The target is an HD family hydrolase from Enterobacterales.

Target sequence: MSWISTYTGRHFNYAEPSLDDICIGDIAHALSQINRFCGHTLWPYSVAQHSIGASYIVPPEFAFEALMHDAHEAYVSNMMSPLKHMLPDYKQVEANVEVMVRLHYGLPLRMSAEVKHADLVMLATEKEALLHPNSGNWPILDGIEPSTQIIVPMSAADAEREFMNRFNELSPH

Starting nanobody, numbered sequentially along the chain: QLQLVESGGGLVQAGGSMRLSCAASRNIIDDYVGWHRQAPGKQRELVAKIADDYALYADSVKGRFTISRDNTKNTVYLQMNSLKVEDTAVYYCAAGLYGGNDRYWGQGTQVTVSS

This is the structural model for those sequences.
């Protein structure tokens, strides 16, 4: 079996995704319930909230891409980089799902440099605000200044609503 | 500005095959291109989409239709096999740059599948 049931009752097939498998309602719902950092933050902090934040710190022409840059995690969950690096089969499935979601929404198939930078800025901001002070120095963040954005934890329901609001604001169509 | 011209439609018997073409007025290397269709009394629906080497299909056509492109001719194709009466529609191609807000449409080509 290579498919899962989604929140709206769709069957998402990992081996052969279709246009009918991917919908924004499933994405917003799932991302609002998937926490970053394997849940080791001081408070629950969803992928949806992260995505909303990223959409506000890029130039406006990149805002939709930034909002959607982790949308594929609605289907493969959020996995921290050290673990992901140990799991090449997972990385391959994730990469395929990411490309299919990006194609569905008309996004660049490879992440733009501006969005990559914003994701690092969000990571620096989240580390400072949400992780234990003993989390140490992370070389990937060398030269990255945290945003002045204040992270106020959102409930899953609020994160889902605000993600959908932002999507409707930014979606080309 | 991008102009798109569909061709290749016509009458075909159920079970038959047909290939549609979408000729673009400029190269479309950095564009996504989709085929949409609109049956009488129905809303226009996306049936296939391509960018780079990746394609995505609606369930209703998966396994029967193949989207492809020839960048040297600025043309996207829709190969339609095992056609059904339900595939009867006006077929439109649409294109736009990745992440852009603009979308360009052709005028459409009629496909009629008779039983």
């Amino acid at each position: 079996m290579s498919w899962i049931s989604t929140y709206t009752g769709r069957h998402f097939n990992y081996a052969e995704p279709s246009l009918d498998d991917i919908c924004i309602g499933d994405i917003a719902h799932a991302l609002s319930q998937i926490n970053r950092f394997c849940g080791h933050t001081l408070w629950p902090y969803s992928v949806a909230q992260h995505s909303i934040g990223a959409s506000y710190i890029v130039p406006p022409e990149f805002a939709f891409e930034a909002l959607m840059h982790d949308a594929h995690e609605a289907y493969v969950s959020n996995m921290m980089s050290p673990l992901k690096h140990m799991l090449p089969d997972y990385k391959q499935v994730e990469a395929n799902v990411e490309v299919m979601v990006r194609l569905h929404y008309g996004l660049p198939l490879r992440m733009s440099a501006e969005v990559k930078h914003a994701d690092l800025v969000m990571l620096a901001t989240e580390k400072e605000a949400l992780l234990h002070p003993n989390s140490g120095n992370w070389p990937i963040l060398d030269g990255i200044e945290p945003s002045t954005q204040i992270i106020v934890p959102m409930s899953a329901a609020d994160a889902e609503r605000e993600f959908m609001n932002r999507f409707n604001e930014l979606s080309p169509h | 500005q991008l102009q798109l011209v569909e061709s290749g439609g016509g009458l075909v018997q159920a079970g038959g095959s047909m290939r549609l073409s979408c000729a673009a007025s400029r190269n479309i290397i950095d564009d996504y291109v989709g085929w949409h269709r609109q049956a009488p009394g129905k809303q226009r629906e996306l049936v296939a989409k391509i960018a780079d080497d990746y394609a995505l299909y609606a369930d209703s056509v998966k396994g029967r239709f193949t989207i492809s492109r020839d960048n040297t001719k600025n043309t996207v194709y829709l190969q339609m096999n095992s056609l059904k009466v339900e595939d009867t529609a006006v077929y439109y191609c649409a294109a736009g740059l990745y992440g852009g807000n603009d979308r360009y449409w052709g005028q459409g080509t009629q496909v009629t599948v008779s039983s």

All structures and changes in binding described here come from computation, not from measurement.

## Step 1: Position 32

Suppose someone swaps in Y32F, in the binder's CDR1. Would that be an upgrade for binding? Yes, a large predicted upgrade, and the variant becomes the incumbent, the design on which further mutations are made.

Tyr32 rests only against the target's Gly106. Phe32 keeps that contact and also reaches Leu103, Leu107 and Leu109, where a target helix gives way to a loop. Removing the hydroxyl probably lets the ring settle among these nonpolar side chains without burying a polar group.

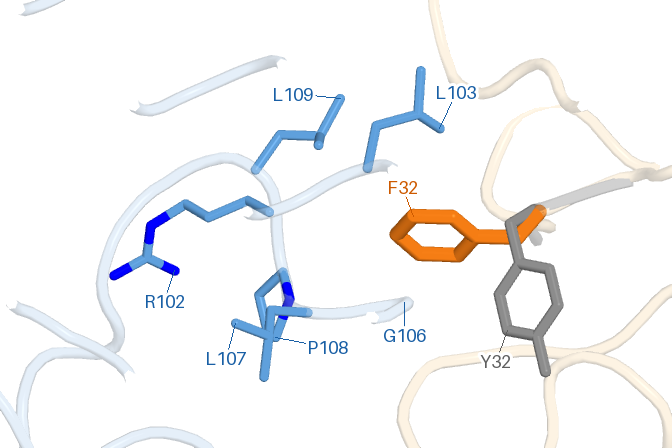
Y32F, with the old side chain in gray, the new one in orange and target residues, including Leu103, Gly106, Leu107 and Leu109, in blue. Throughout, dashed lines are the polar contacts of just the one model drawn; some don't hold up in repeat predictions, and the text doesn't count them.

## Step 2: Position 55

Gain, loss or no change from A55I in CDR2? A large predicted loss, so the incumbent stays.

Ala55 only grazes the target's Met100 and Leu103. With isoleucine there, the nanobody is modelled in a different pose, and residue 55 has no lasting contact with the target. Although the nearby surface is hydrophobic, the original arrangement may lack room for a branched side chain.

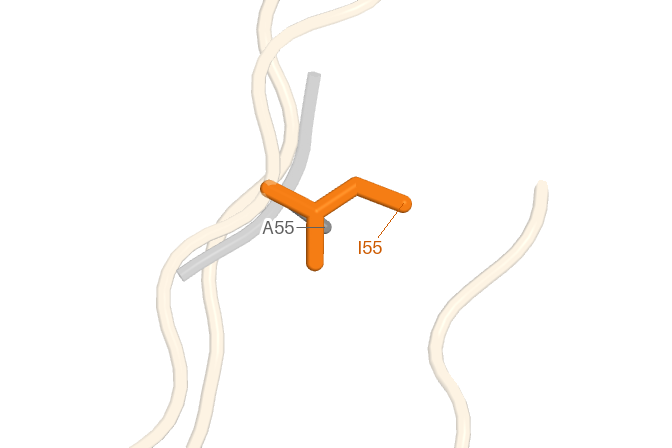
A55I, with the old binder laid onto the new pose and no target residue near enough to draw.

## Step 3: Position 102

Does D102S in CDR3 strengthen binding to the target? No, predicted binding stays about the same, and the mutation is not kept.

Neither aspartate nor serine at binder position 102 holds a contact with the target, so removing this negative charge appears to matter little.

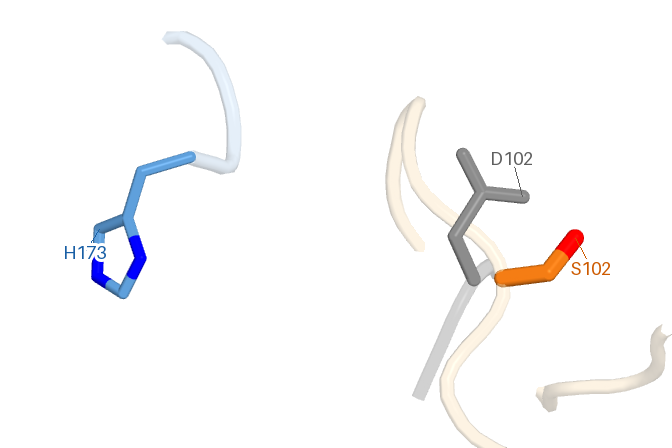
D102S, shown with the target's His173.

## Step 4: Positions 32 and 102

Would swapping in F32Y+D102E be an upgrade? No, it is predicted to be a large downgrade, and the incumbent stands.

Back as tyrosine, binder residue 32 loses the target's Leu103, Leu107 and Leu109 and keeps only Gly106. The binder's Glu102, like the aspartate it replaces, does not engage the target. Since this reverses step 1, the tyrosine is the likelier cause, though D102E is not tested alone.

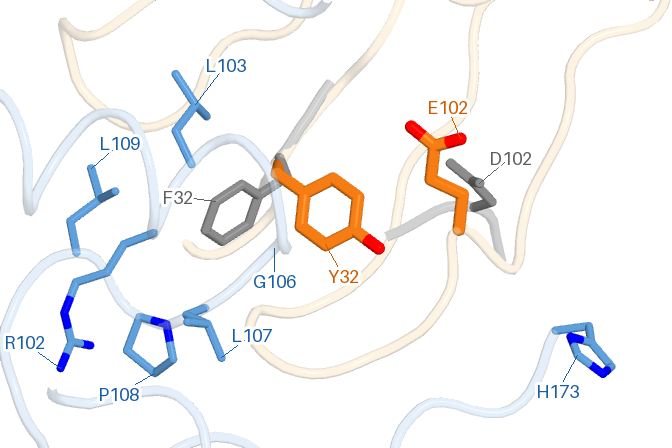
F32Y+D102E, with target residues including Leu103, Gly106, Leu107, Leu109 and His173.

## Step 5: Positions 32 and 58

Gain, loss or no change from F32T+A58M? A large computed loss, and neither mutation is carried forward.

In the incumbent, Phe32 lies among the target's leucines, while Ala58 in CDR2 brushes the target's Leu19 and Asp20. The variant cannot be placed reliably, so its contacts are unknown. Threonine may be too small and polar to replace the ring, or methionine may crowd its neighbours; this step cannot separate the two.

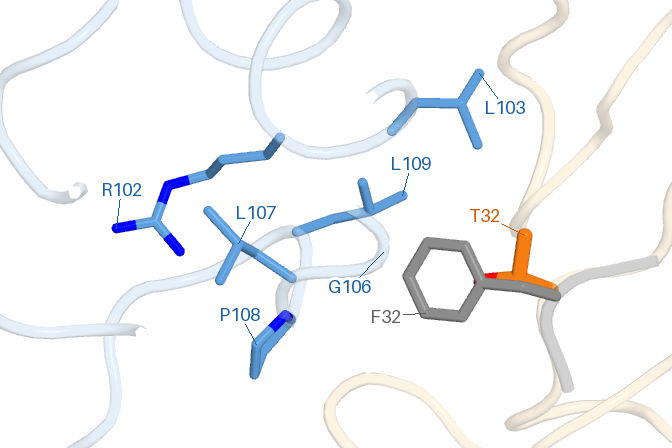
F32T, with target residues including Leu103, Gly106, Leu107 and Leu109.

## Step 6: Positions 32 and 55

Does F32S+A55Y strengthen binding? No, predicted binding gets much weaker, and the incumbent is unchanged.

No dependable pose emerges. Serine removes the ring that covers the target's Leu103, Gly106, Leu107 and Leu109, while tyrosine adds bulk where alanine just reaches the target's Met100 and Leu103. Earlier steps show that both binder positions are sensitive, so either mutation could be responsible.

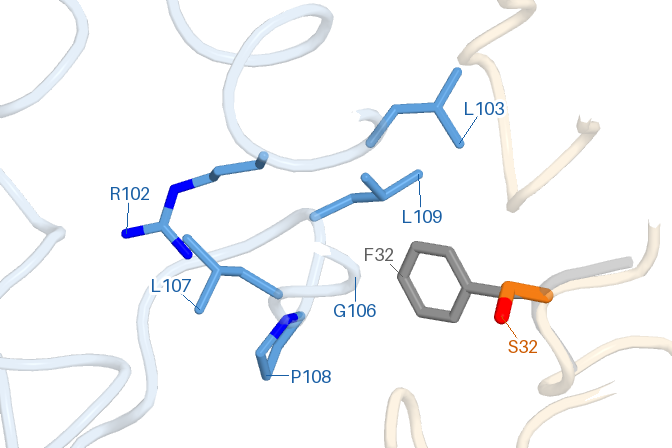
F32S, with the variant laid onto the earlier design's pose near the target's Leu103, Gly106, Leu107 and Leu109.

## Step 7: Positions 52 and 98

Suppose someone introduces D52E+Y98A, in CDR2 and CDR3. Would that be an upgrade? Yes, a predicted upgrade, and both mutations join Y32F in the new incumbent.

Asp52 only skims the target's Leu109. Glutamate, longer by one methylene, lies against that leucine and forms a salt bridge with the target's Arg110. Meanwhile, the outgoing Tyr98 hydrogen-bonds to the backbone of the target's Glu65 and leans on Glu65, Leu107 and Pro108, whereas Ala98 retains only Pro108. The salt bridge is a plausible source of the gain, but neither mutation is tried alone, so the credit belongs to the pair.

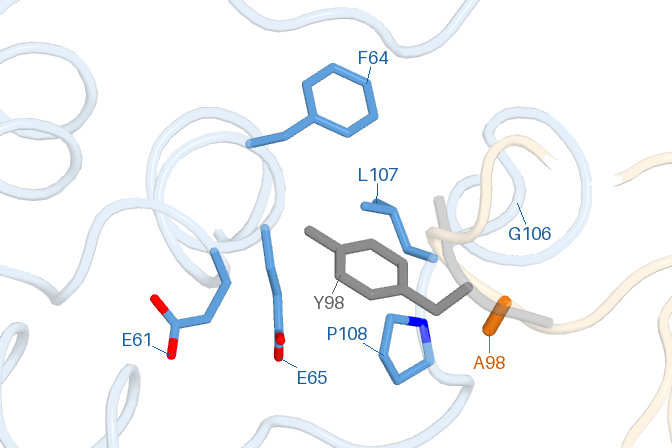
Y98A, with target residues including Glu65, Leu107 and Pro108.

## Step 8: Positions 51 and 98

Is it gain, loss or no change with A51F+A98L? A large predicted loss, so both alanines stay.

Ala51 in CDR2 lightly touches the target's Leu103 and Leu109, and Ala98 sits against the target's Pro108. Enlarging both leaves the nanobody without a trustworthy placement. Crowding at either site is a reasonable guess, but there are no new contacts to check it against.

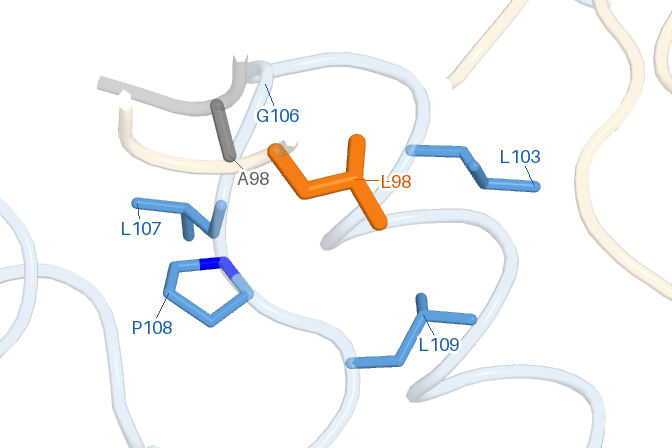
A98L, with the target's Leu103, Gly106, Leu107, Pro108 and Leu109.

## Step 9: Positions 50 and 56

Does I50W+L56V, both in CDR2, tighten the nanobody's hold? No, binding is expected to be far weaker, and both mutations are dropped.

Ile50 makes only glancing contact with the target's Leu103, but Leu56 nestles among the target's Pro17, Ser18, Leu19, Met100, Leu103 and His104. The variant's pose is uncertain. The shorter valine might underfill that site, the bulky tryptophan might distort CDR2, or both.

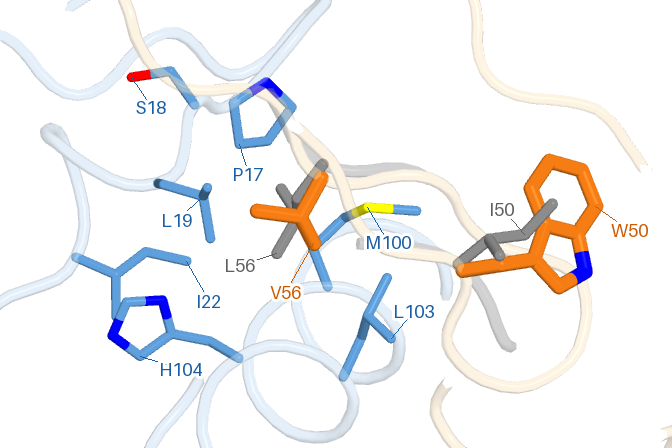
I50W+L56V, with the variant laid onto the earlier design's pose near target residues including Pro17, Leu19, Met100, Leu103 and His104.

## Step 10: Position 103

Suppose R103E goes into the binder's CDR3. Is that an upgrade? No, a large predicted downgrade, and the incumbent keeps its arginine.

The binder's Arg103 has no persistent contact with the target, yet the glutamate variant cannot be positioned with confidence. The contacts do not explain this result. Reversing the charge might alter the shape of CDR3 or the longer-range electrostatics.

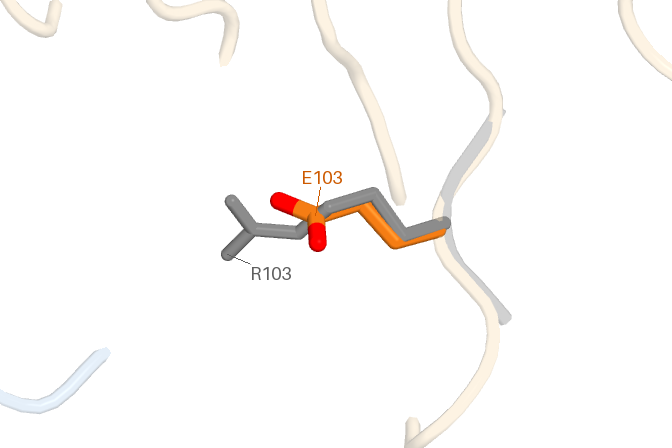
R103E, with the variant laid onto the earlier design's pose and no target residue close enough to show.

## Step 11: Position 98

Gain, loss or no change from A98R? A predicted loss, so Ala98 remains.

Alanine fits against the target's Pro108, while arginine only skims the loop from Gly106 to Leu109. That stretch has no acidic side chain to pair with it, so the mutation seems to trade a small, snug contact for a flexible, unpartnered charge.

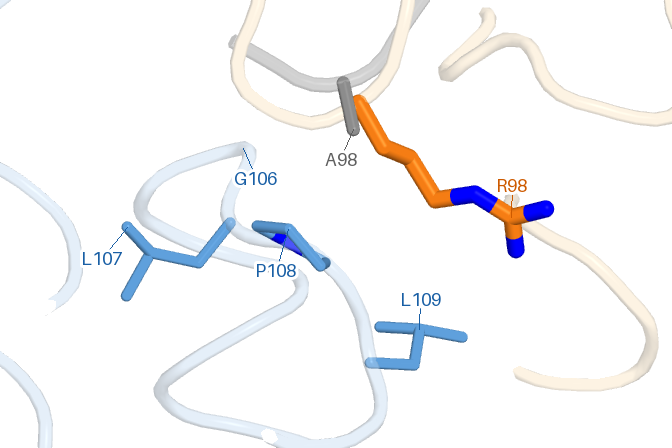
A98R, with the target's Gly106, Leu107, Pro108 and Leu109.

## Step 12: Position 101

Does N101R in CDR3 strengthen binding? No, computed binding is about the same, and the incumbent is retained.

Asn101 grazes Pro172, near the end of the target chain, and Arg101 finds no regular partner. Such a marginal contact apparently costs little to lose.

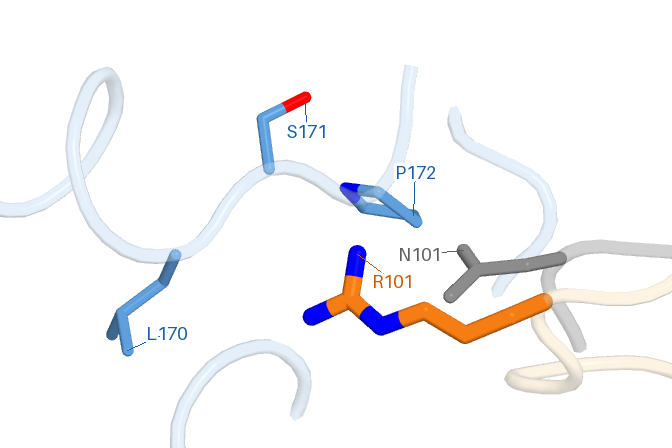
N101R, with the target's Leu170, Ser171 and Pro172.

## Step 13: Position 54

Would Y54I in CDR2 be an upgrade for binding? No, the prediction is a large downgrade, and Tyr54 stays.

The tyrosine spans Val99 and Met100 on the target's helix and Leu109 on the following loop. Isoleucine keeps Val99 and Met100 and picks up Leu103, but loses Leu109. Hydrophobicity alone therefore seems insufficient: the long, flat ring may matter because it bridges helix and loop.

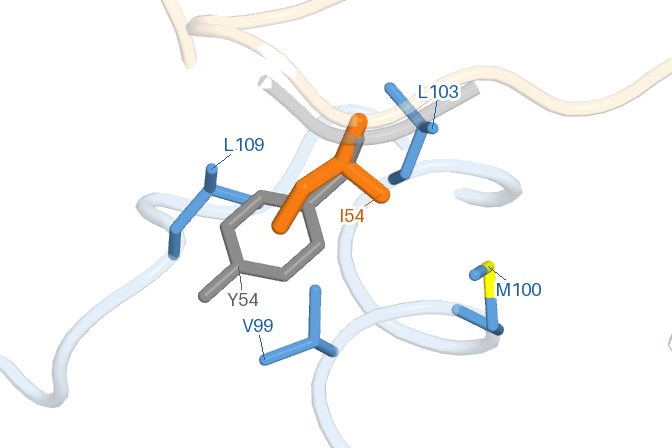
Y54I, with the target's Val99, Met100, Leu103 and Leu109.

## Step 14: Position 99

Gain, loss or no change from G99S in CDR3? Essentially no predicted change, so the incumbent keeps Gly99.

Glycine and serine make the same backbone-to-backbone hydrogen bond with the target's Gly106. That bond needs no side-chain atoms, which probably explains why a small side chain is tolerated without adding anything.

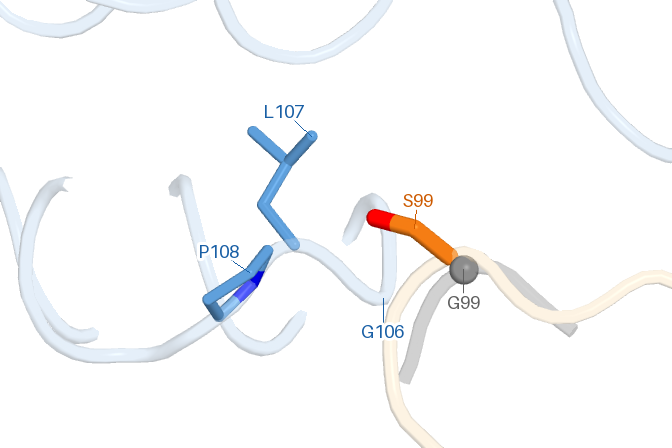
G99S, with the target's Gly106, Leu107 and Pro108.

## Step 15: Position 32

Does F32Y, made alone on the present incumbent, strengthen binding? No, modelled binding gets weaker, and Phe32 is kept.

This time both rings contact the target's Leu103, Gly106 and Leu109, and tyrosine even adds a hydrogen bond to the backbone of Leu107. Elsewhere, however, the binder's Ala98 loses its contact with the target's Pro108. Accommodating the hydroxyl may shift the neighbouring loops, and the new bond may not repay the cost of shedding water. An extra hydrogen bond need not be a net gain.

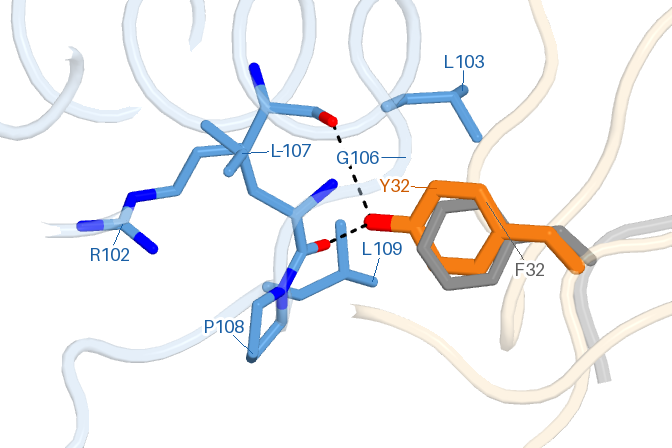
F32Y, with target residues including Leu103, Gly106, Leu107, Pro108 and Leu109.

## Step 16: Position 50

Suppose someone swaps in I50F. Would that be an upgrade? No, a large computed downgrade, and the incumbent stands.

Ile50 hardly reaches the target's Leu103, yet with phenylalanine the nanobody adopts another pose, in which residue 50 has no stable target contact. Isoleucine may serve mainly to support the shape of CDR2. That would also fit step 9, where a large aromatic residue occupies this position.

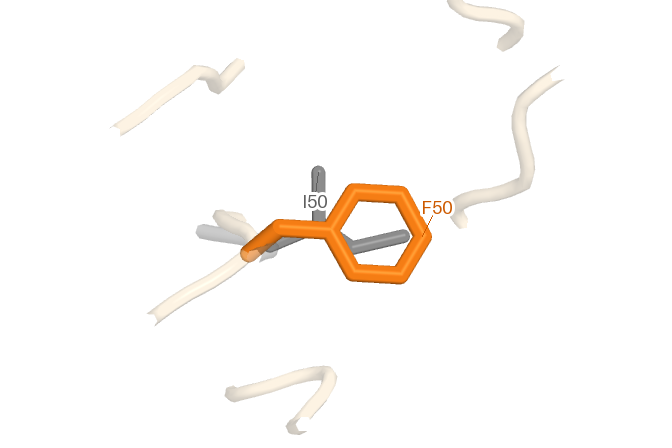
I50F, with the old binder laid onto the new pose and no target residue within drawing range.

## Step 17: Position 56

Gain, loss or no change from L56S? A large predicted loss, so Leu56 is retained.

Leucine fills the space between the target's Pro17, Ser18 and Leu19 on one side and Met100, Leu103 and His104 on the other. With serine, no convincing pose is found. A small polar side chain probably leaves this largely nonpolar site unfilled, and here no second mutation shares the blame.

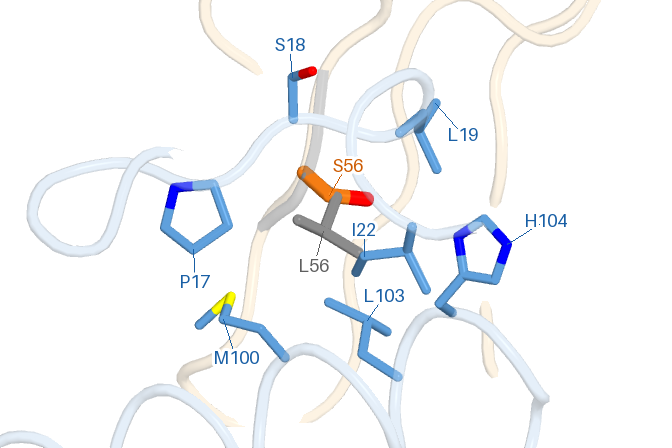
L56S, with the variant laid onto the earlier design's pose near target residues including Pro17, Leu19, Met100, Leu103 and His104.

## What this target wants from a binder

The best design overall is the incumbent from step 7, carrying Y32F+D52E+Y98A. It is predicted to bind far better than the starting nanobody, and its interface is modelled with confidence.

Final sequence: QLQLVESGGGLVQAGGSMRLSCAASRNIIDDFVGWHRQAPGKQRELVAKIAEDYALYADSVKGRFTISRDNTKNTVYLQMNSLKVEDTAVYYCAAGLAGGNDRYWGQGTQVTVSS

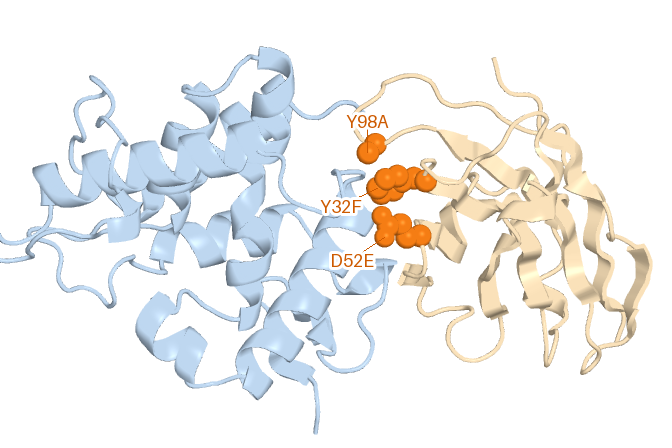
The whole final complex, with the target in pale blue, the binder in pale orange and the side chains changed by Y32F+D52E+Y98A as orange spheres.

The predictions favor well-fitted hydrophobic side chains over the target's surface from Val99 to Leu109 and around Leu19. On the binder, that means phenylalanine rather than tyrosine at 32, a ring with the reach of tyrosine at 54, and leucine at 56. They also favor Glu52, which reaches the target's Arg110, together with a small Ala98 against the target's Pro108.

Other modelled contacts surround this core. The binder's Lys49 hydrogen-bonds to the target backbone at Leu103 and His104, while its Tyr57 and Gly99 pair backbone to backbone with the target's Leu19 and Gly106, respectively. Framework residues Leu46, Asp59 and Lys62 meet the target between Glu16 and Asp20. Of these binder positions only 99 is varied, so the needs of the others remain untested.

The predictions argue against extra bulk at binder positions 50 and 55, isoleucine at 54, serine at 56, arginine at 98 and charge reversal at 103. Larger residues at 51 and 58 are suspect, though tried only alongside other mutations. G99S, N101R and D102S are tolerated but bring no expected gain.